# Mutating a helical minibinder against ribosomal protein S16

The starting design was an 88-residue minibinder that laid two helices against a largely helical surface of its target, plant 40S ribosomal protein S16. All structures and binding outcomes here are predictions, with no experimental measurements behind them.

Target sequence: MAAVLTRPTPGTVQCFGRKKTAVAVAYCKPGRGLIKVNGAPIELIRPEMLRLKAFEPILLAGRSRFKDIDMRIRVRGGGKTSQIYSIRQAIAKSLVAYYQKYVDEAAKKEVKEIFGRYDRTLLVADPRRCEPKKFGGRGARARFQKSYR

Starting binder: DIKEEAKKIIKKLKFLIDLLKKAKDDSEYAEIAYKIFKFDLKELKKLLKELEEESEEDKKEVKEMKKIAKELEKKANKLYKEVKEKNQ

In silico complex, binder last:
Amino acid sequence: MAAVLTRPTPGTVQCFGRKKTAVAVAYCKPGRGLIKVNGAPIELIRPEMLRLKAFEPILLAGRSRFKDIDMRIRVRGGGKTSQIYSIRQAIAKSLVAYYQKYVDEAAKKEVKEIFGRYDRTLLVADPRRCEPKKFGGRGARARFQKSYR
Amino acid sequence: DIKEEAKKIIKKLKFLIDLLKKAKDDSEYAEIAYKIFKFDLKELKKLLKELEEESEEDKKEVKEMKKIAKELEKKANKLYKEVKEKNQ
Repeated sequence: MAAVLTRPTPGTVQCFGRKKTAVAVAYCKPGRGLIKVNGAPIELIRPEMLRLKAFEPILLAGRSRFKDIDMRIRVRGGGKTSQIYSIRQAIAKSLVAYYQKYVDEAAKKEVKEIFGRYDRTLLVADPRRCEPKKFGGRGARARFQKSYR
Repeated sequence: DIKEEAKKIIKKLKFLIDLLKKAKDDSEYAEIAYKIFKFDLKELKKLLKELEEESEEDKKEVKEMKKIAKELEKKANKLYKEVKEKNQ
């Protein structure tokens, strides 16, 4: 009923993931299930454990939910591990956003619940940053400027 | 904080068991789930050792979590063996 009014075809969504100083931006559009990271297929990520971590959203949601979506991911900043976790989050968030915008709310809720039950950090930023533990000062700078008196 | 992280990993391990059950006919998918399971189990064992060494008062809870981890490992190994046997 309402869908007949405005929407001829699915378009794009853009989401980002973050971990420490790493930021990943995912651009999703209708396609055939291609996922690329900085121009290379996601399957080429090394070492294996990091590749498997990047695959977690795909594993959790199932191949069928990704088969008609192309994702292009650009990641910058942070170290190797942080980049993978930012990519992991970007993939999860963009699938949820794509389903919310172009599929339906019930399907989106199901995917969001799956991700949330497994690991909440797939959908929300981890509040623990790479910053050191606070130590009673005006910030981390005091720790790095060791007292000499 | 270590205790909460261990509880989160136990939830992940249980979720991965359910994925292994659903992936009986997809050996590649099952292998990925099983490898992630083994990695998270290794991390859990490390956290439980640290928790046991750090806190005397948590020893009962650590013992219970180790028991759960052992049961989950047995389930995952059985499920993955069944997948491998069916796909030979």

On the binder's first helix, Lys12, Phe15 and Leu16 gathered around target Tyr118, and Lys12 paired with target Asp119. The second helix covered target Met49, Leu52 and Leu59 with hydrophobic side chains. Further salt bridges joined binder Asp26 and Glu28 to target Arg63, binder Lys35 to target Glu48, and binder Asp40 to target Lys53. All mutations below are in the binder.

## 1. Phe15Trp + Lys35Tyr

With Phe15Trp + Lys35Tyr, the binder's predicted hold loosened sharply, and no reliable pose emerged. Phe15 had rested against target Leu60, Ile114, Arg117 and Tyr118, where tryptophan may be too bulky. Tyrosine at 35 also could not replace the salt bridge to target Glu48.

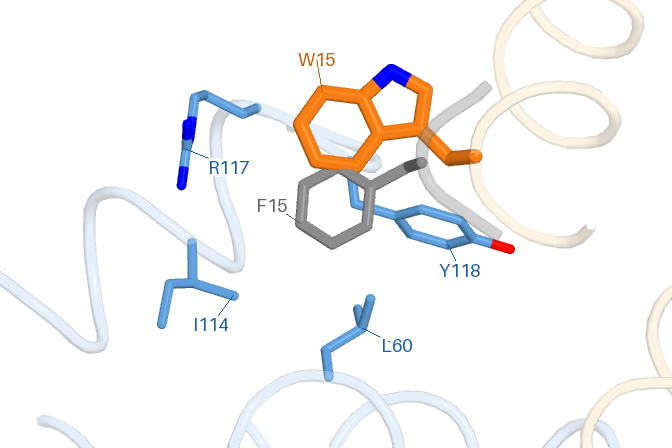
Phe15Trp beside target Leu60, Ile114, Arg117 and Tyr118, with the old side chain gray, the new one orange and target residues blue. Here and below, any dashes link polar atoms that lie close in one sampled model; the discussion ignores those that don't recur across predictions.

## 2. Lys12Arg + Leu16Tyr + Glu28Asp + Tyr29Arg

Under Lys12Arg + Leu16Tyr + Glu28Asp + Tyr29Arg, the modelled interface became much weaker than the start, leaving the binder's placement uncertain. Tyr29 had lain against target Leu59 and Arg63, so arginine there may have met charge repulsion. Tyrosine at 16 could also have crowded target Tyr118.

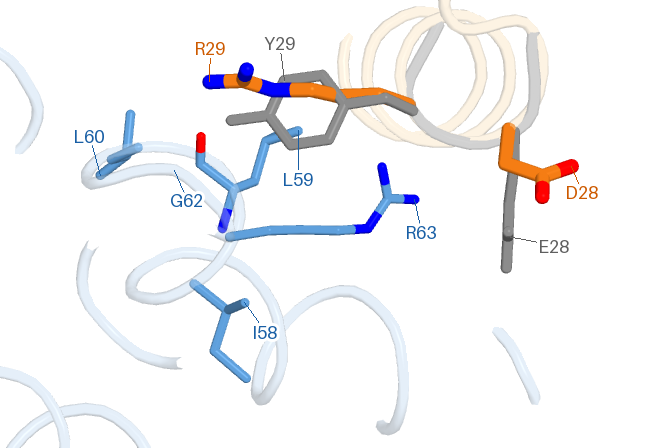
Tyr29Arg and Glu28Asp, laid onto the earlier pose, near target Leu59 and Arg63.

## 3. Phe15Asp + Leu16Tyr + Lys35Arg + Asp40Thr

Predicted binding with Phe15Asp + Leu16Tyr + Lys35Arg + Asp40Thr worsened greatly, again without a dependable pose. Aspartate put a charge into the largely hydrophobic site of Phe15, a plausible cost, though not one separable from the other mutations. The starting design remained the best so far.

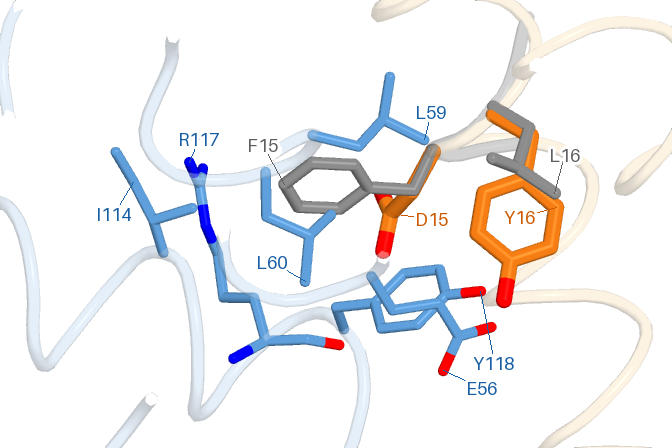
Phe15Asp and Leu16Tyr, laid onto the earlier pose, near target Leu60, Ile114 and Tyr118.

## 4. Asp1Gly + Phe15Val + Ile32Tyr + Phe39Leu

The Asp1Gly + Phe15Val + Ile32Tyr + Phe39Leu variant showed improved predicted binding and became the best design so far. Tyr32 retained contact with target Leu52 and Leu59 and added Phe55. Leu39 stayed on target Met49 while trading Lys53 for Leu52. Val15 touched only target Tyr118, which gained a hydrogen bond from binder Asp40, and position 1 made no lasting contact. The helices may have seated better, but no single mutation could be credited.

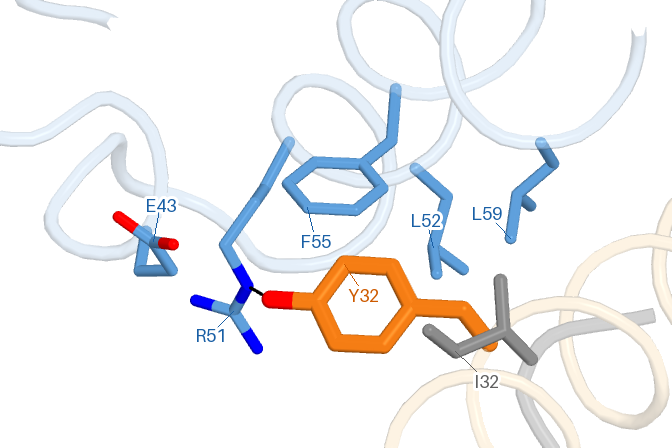
Ile32Tyr beside target Leu52, Phe55 and Leu59.

## 5. Asp26Thr + Glu28Ala

With Asp26Thr + Glu28Ala, the computed hold was essentially unchanged, and the mutant was not kept. Asp26 lost its salt bridge to target Arg63, while alanine removed an acid that now lay near target Glu43. These effects may have cancelled, or both may have been minor.

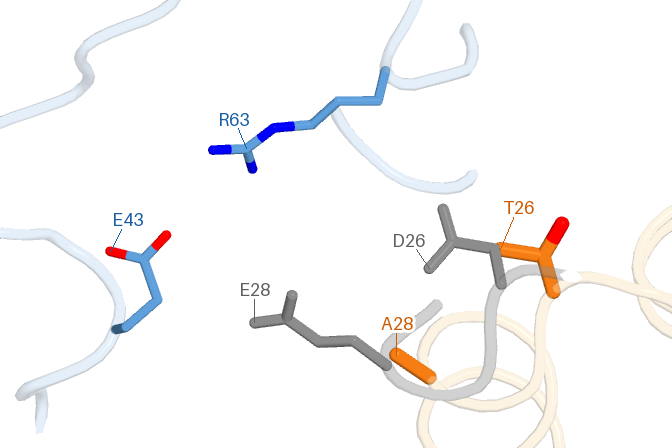
Glu28Ala and Asp26Thr near target Glu43 and Arg63.

## 6. Lys12Ala + Tyr29Val + Tyr32Trp + Ile36Phe

Under Lys12Ala + Tyr29Val + Tyr32Trp + Ile36Phe, the predicted interface became far weaker than in the best design so far, and no credible pose remained. Alanine could not form Lys12's salt bridge to target Asp119, and valine shortened the side chain facing target Leu59 and Arg63. The larger rings at 32 and 36 may also have crowded target Leu52.

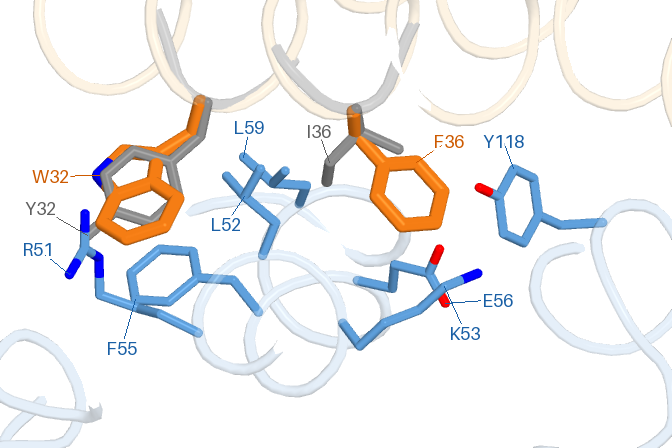
Tyr32Trp and Ile36Phe, laid onto the earlier pose, near target Leu52, Phe55 and Leu59.

## 7. Lys12Trp + Tyr29Asn

Modelled binding with Lys12Trp + Tyr29Asn worsened severely, and the binder could not be placed reliably. Tryptophan removed the charge facing target Asp119. Asparagine removed a ring that had spanned target Ile58, Leu59, Gly62 and Arg63, with a hydrogen bond to the Arg63 backbone. This mutant alone could not distinguish the two losses.

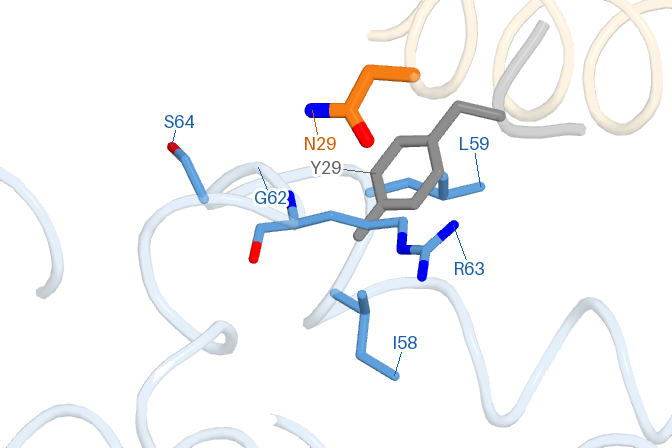
Tyr29Asn near target Ile58, Leu59, Gly62 and Arg63.

## 8. Glu28Asp + Tyr29Val

The Glu28Asp + Tyr29Val variant showed about the same predicted binding as the best design so far and was set aside. Val29 touched only target Leu59, while Asp28 formed a salt bridge with target Arg63. Unless that bridge compensated, the tyrosine's broad contacts were dispensable, which cast suspicion on position 12 in the preceding mutant.

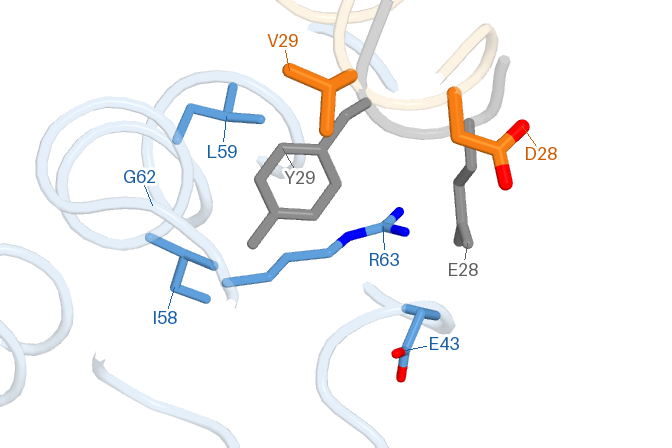
Tyr29Val and Glu28Asp near target Glu43, Leu59 and Arg63.

## 9. Lys12Trp

With Lys12Trp alone, the predicted hold loosened drastically, and no trustworthy pose was found. Lysine had laid its chain against target Tyr118 and paired its amine with Asp119. This mutation was enough to account for the loss in mutant 7, whether through missing charge, added bulk or both.

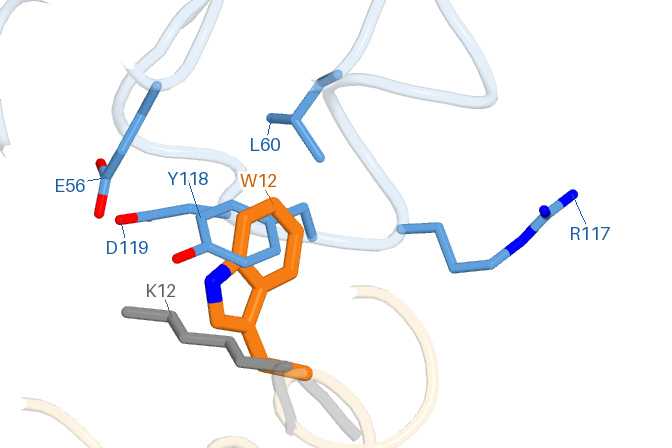
Lys12Trp, laid onto the earlier pose, near target Arg117, Tyr118 and Asp119.

## 10. Asp40Asn

Under Asp40Asn, the computed interface became stronger, and this mutant became the best design so far. Asp40 had hydrogen-bonded to target Tyr118 but sat close to the like-charged Glu56. Asn40 only grazed target Lys53, Glu56 and Tyr118 in this model, while binder Tyr29 gained a hydrogen bond to the backbone of target Leu59. The neutral amide probably relieved repulsion without adding bulk.

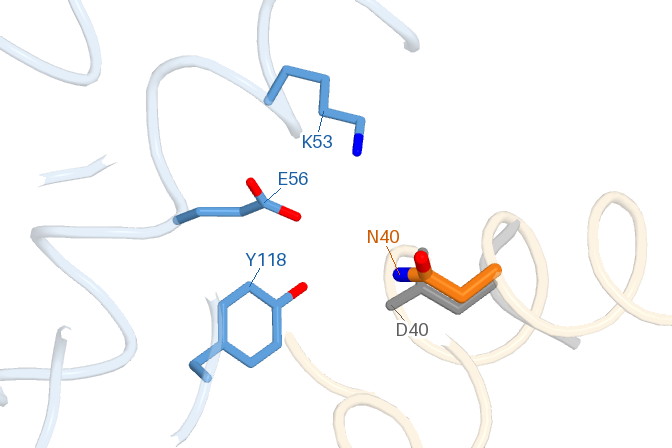
Asp40Asn among target Lys53, Glu56 and Tyr118.

## 11. Val15Ile + Tyr32Leu

Predicted binding with Val15Ile + Tyr32Leu improved further, and both mutations were carried forward. Ile15 touched target Arg117 and Tyr118, as Val15 had in the preceding model. Position 32 shifted from target Leu52 and Phe55 to Phe55 and Leu59, and binder Ile36 also reached Leu59. Closer aliphatic packing may explain the gain, although neither mutation was tested alone.

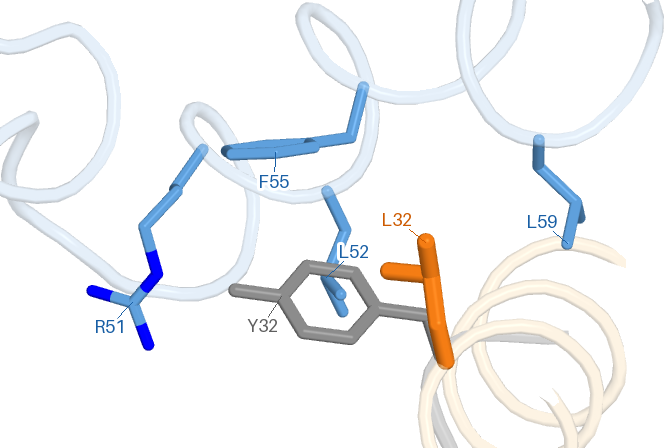
Tyr32Leu beside target Leu52, Phe55 and Leu59.

## 12. Lys11Leu + Asn40Phe

The Lys11Leu + Asn40Phe variant showed reduced predicted binding. Position 11 only brushed target Arg117 with either side chain. Asn40 had hydrogen-bonded to target Tyr118 in the best design so far, whereas Phe40 lay against target Glu56. Trading a polar bond for a nonpolar ring beside an acid was the likelier cause.

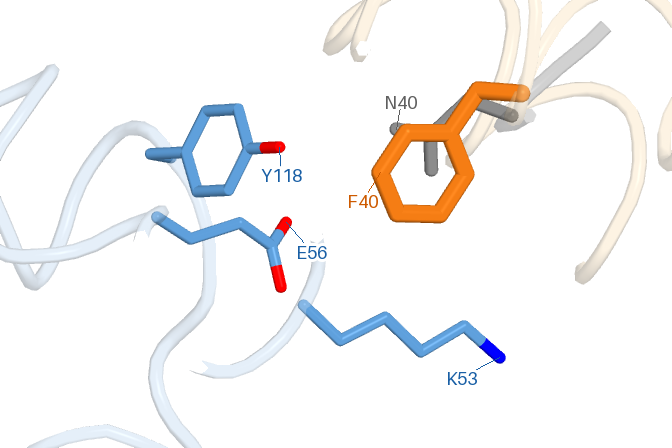
Asn40Phe near target Lys53, Glu56 and Tyr118.

## 13. Tyr29Gln

With Tyr29Gln, the modelled hold stayed about the same, so tyrosine was retained. Gln29 preserved the contact with target Leu59 and hydrogen-bonded to its backbone, while binder Asp26 lost its salt bridge to target Arg63. Position 29 again appeared not to need a ring.

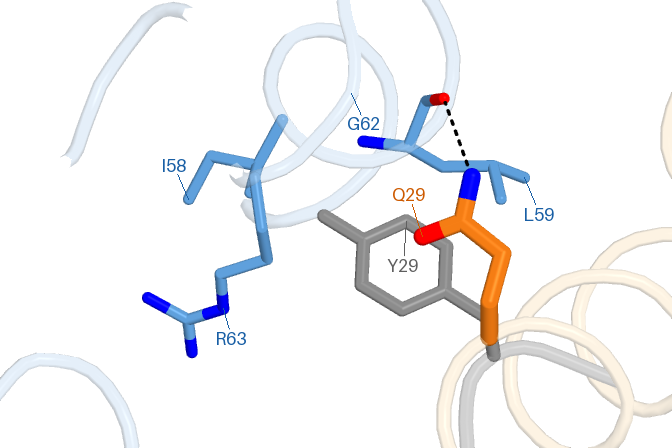
Tyr29Gln near target Leu59 and Arg63.

## 14. Lys12Arg

Under Lys12Arg, the predicted interface became neither stronger nor weaker, and lysine stayed. Arginine preserved the packing against target Tyr118 and the salt bridge to Asp119. New hydrogen bonds, from Arg12 to the target's Tyr118 backbone and from binder Asn40 to target Glu56, brought no evident gain. This tolerance suggested that other mutations had driven the loss in mutant 2.

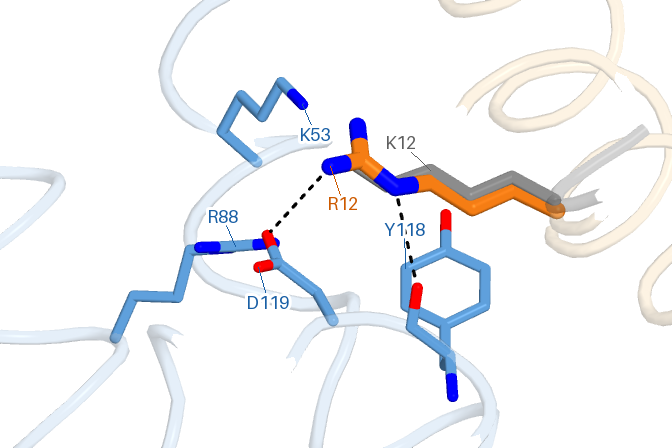
Lys12Arg near target Lys53, Arg88, Tyr118 and Asp119.

## 15. Asp26Glu + Ile36Met

Computed binding with Asp26Glu + Ile36Met worsened. Glu26 did not keep the salt bridge to target Arg63, but mutants 5 and 13 had lost it without apparent cost. Met36 touched target Leu52, Glu56 and Leu59 just as isoleucine had. Its greater flexibility may have mattered, but the contacts did not explain the decline.

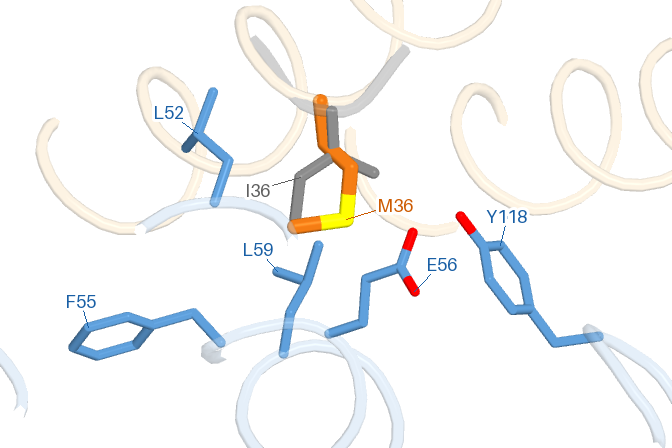
Ile36Met beside target Leu52, Glu56 and Leu59.

## 16. Lys11Tyr + Asp26Gln + Leu32Met + Asn40Arg

The Lys11Tyr + Asp26Gln + Leu32Met + Asn40Arg variant showed greatly reduced predicted binding. Arg40 exchanged the hydrogen bond to target Tyr118 for a salt bridge to Glu56, but brought positive charge close to target Lys53 and Arg88. Met32 lost target Leu59, Gln26 lost target Arg63, and Tyr11 settled against target Arg117. Repulsion and poorer packing may both have contributed.

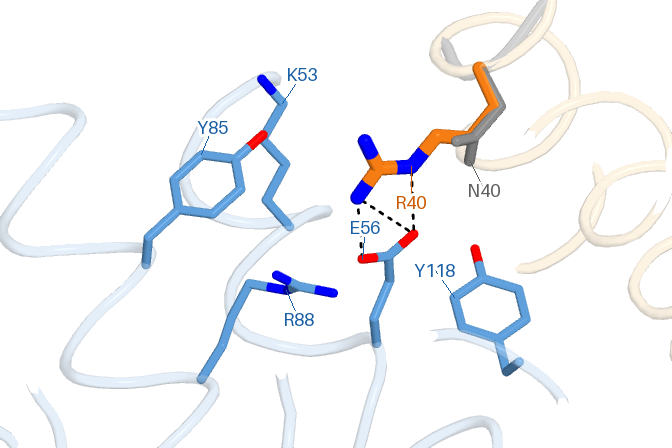
Asn40Arg, with the old binder laid onto the new pose, near target Lys53, Glu56, Arg88 and Tyr118.

## The resulting design

Mutant 11 was the best overall, with a confidently modelled interface and far better predicted binding than the start. It carried Asp1Gly + Phe15Ile + Ile32Leu + Phe39Leu + Asp40Asn.

Final binder: GIKEEAKKIIKKLKILIDLLKKAKDDSEYAELAYKIFKLNLKELKKLLKELEEESEEDKKEVKEMKKIAKELEKKANKLYKEVKEKNQ

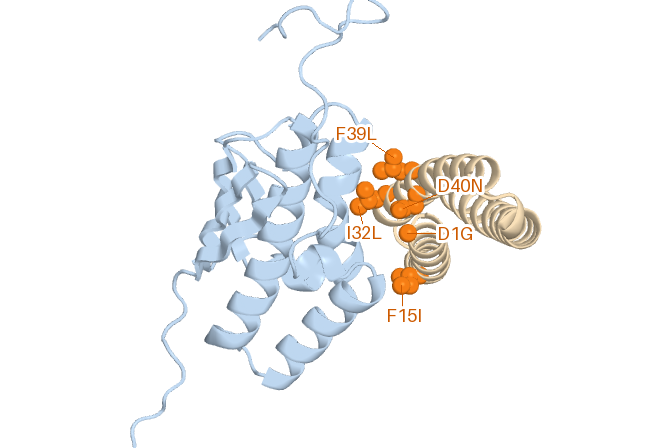
The whole final complex, with the target pale blue, the binder pale orange and side chains that differ from the start as orange spheres.

The predictions favor a long, positively charged side chain at binder position 12, either lysine or arginine, to lie along target Tyr118 and pair with Asp119. At position 40 they favor a small, neutral hydrogen-bonding residue such as asparagine, probably because both charges meet a like-charged neighbour among target Lys53, Glu56 and Arg88.

Medium-sized aliphatic residues carried the hydrophobic interface. Binder Ile15 and Leu16 met target Tyr118, while binder Leu19, Leu32, Ile36 and Leu39 covered the patch formed by target Met49, Leu52, Phe55, Leu59 and Leu60. Evidence for these choices came from combined mutations, and Leu19 was never varied. Binder positions 26, 28 and 29, near target Arg63, tolerated several substitutions.

The predictions argue most clearly against tryptophan at binder position 12. More tentatively, they disfavor tryptophan or aspartate at 15, tyrosine at 16, replacing Ile36, and a large or charged side chain at 40.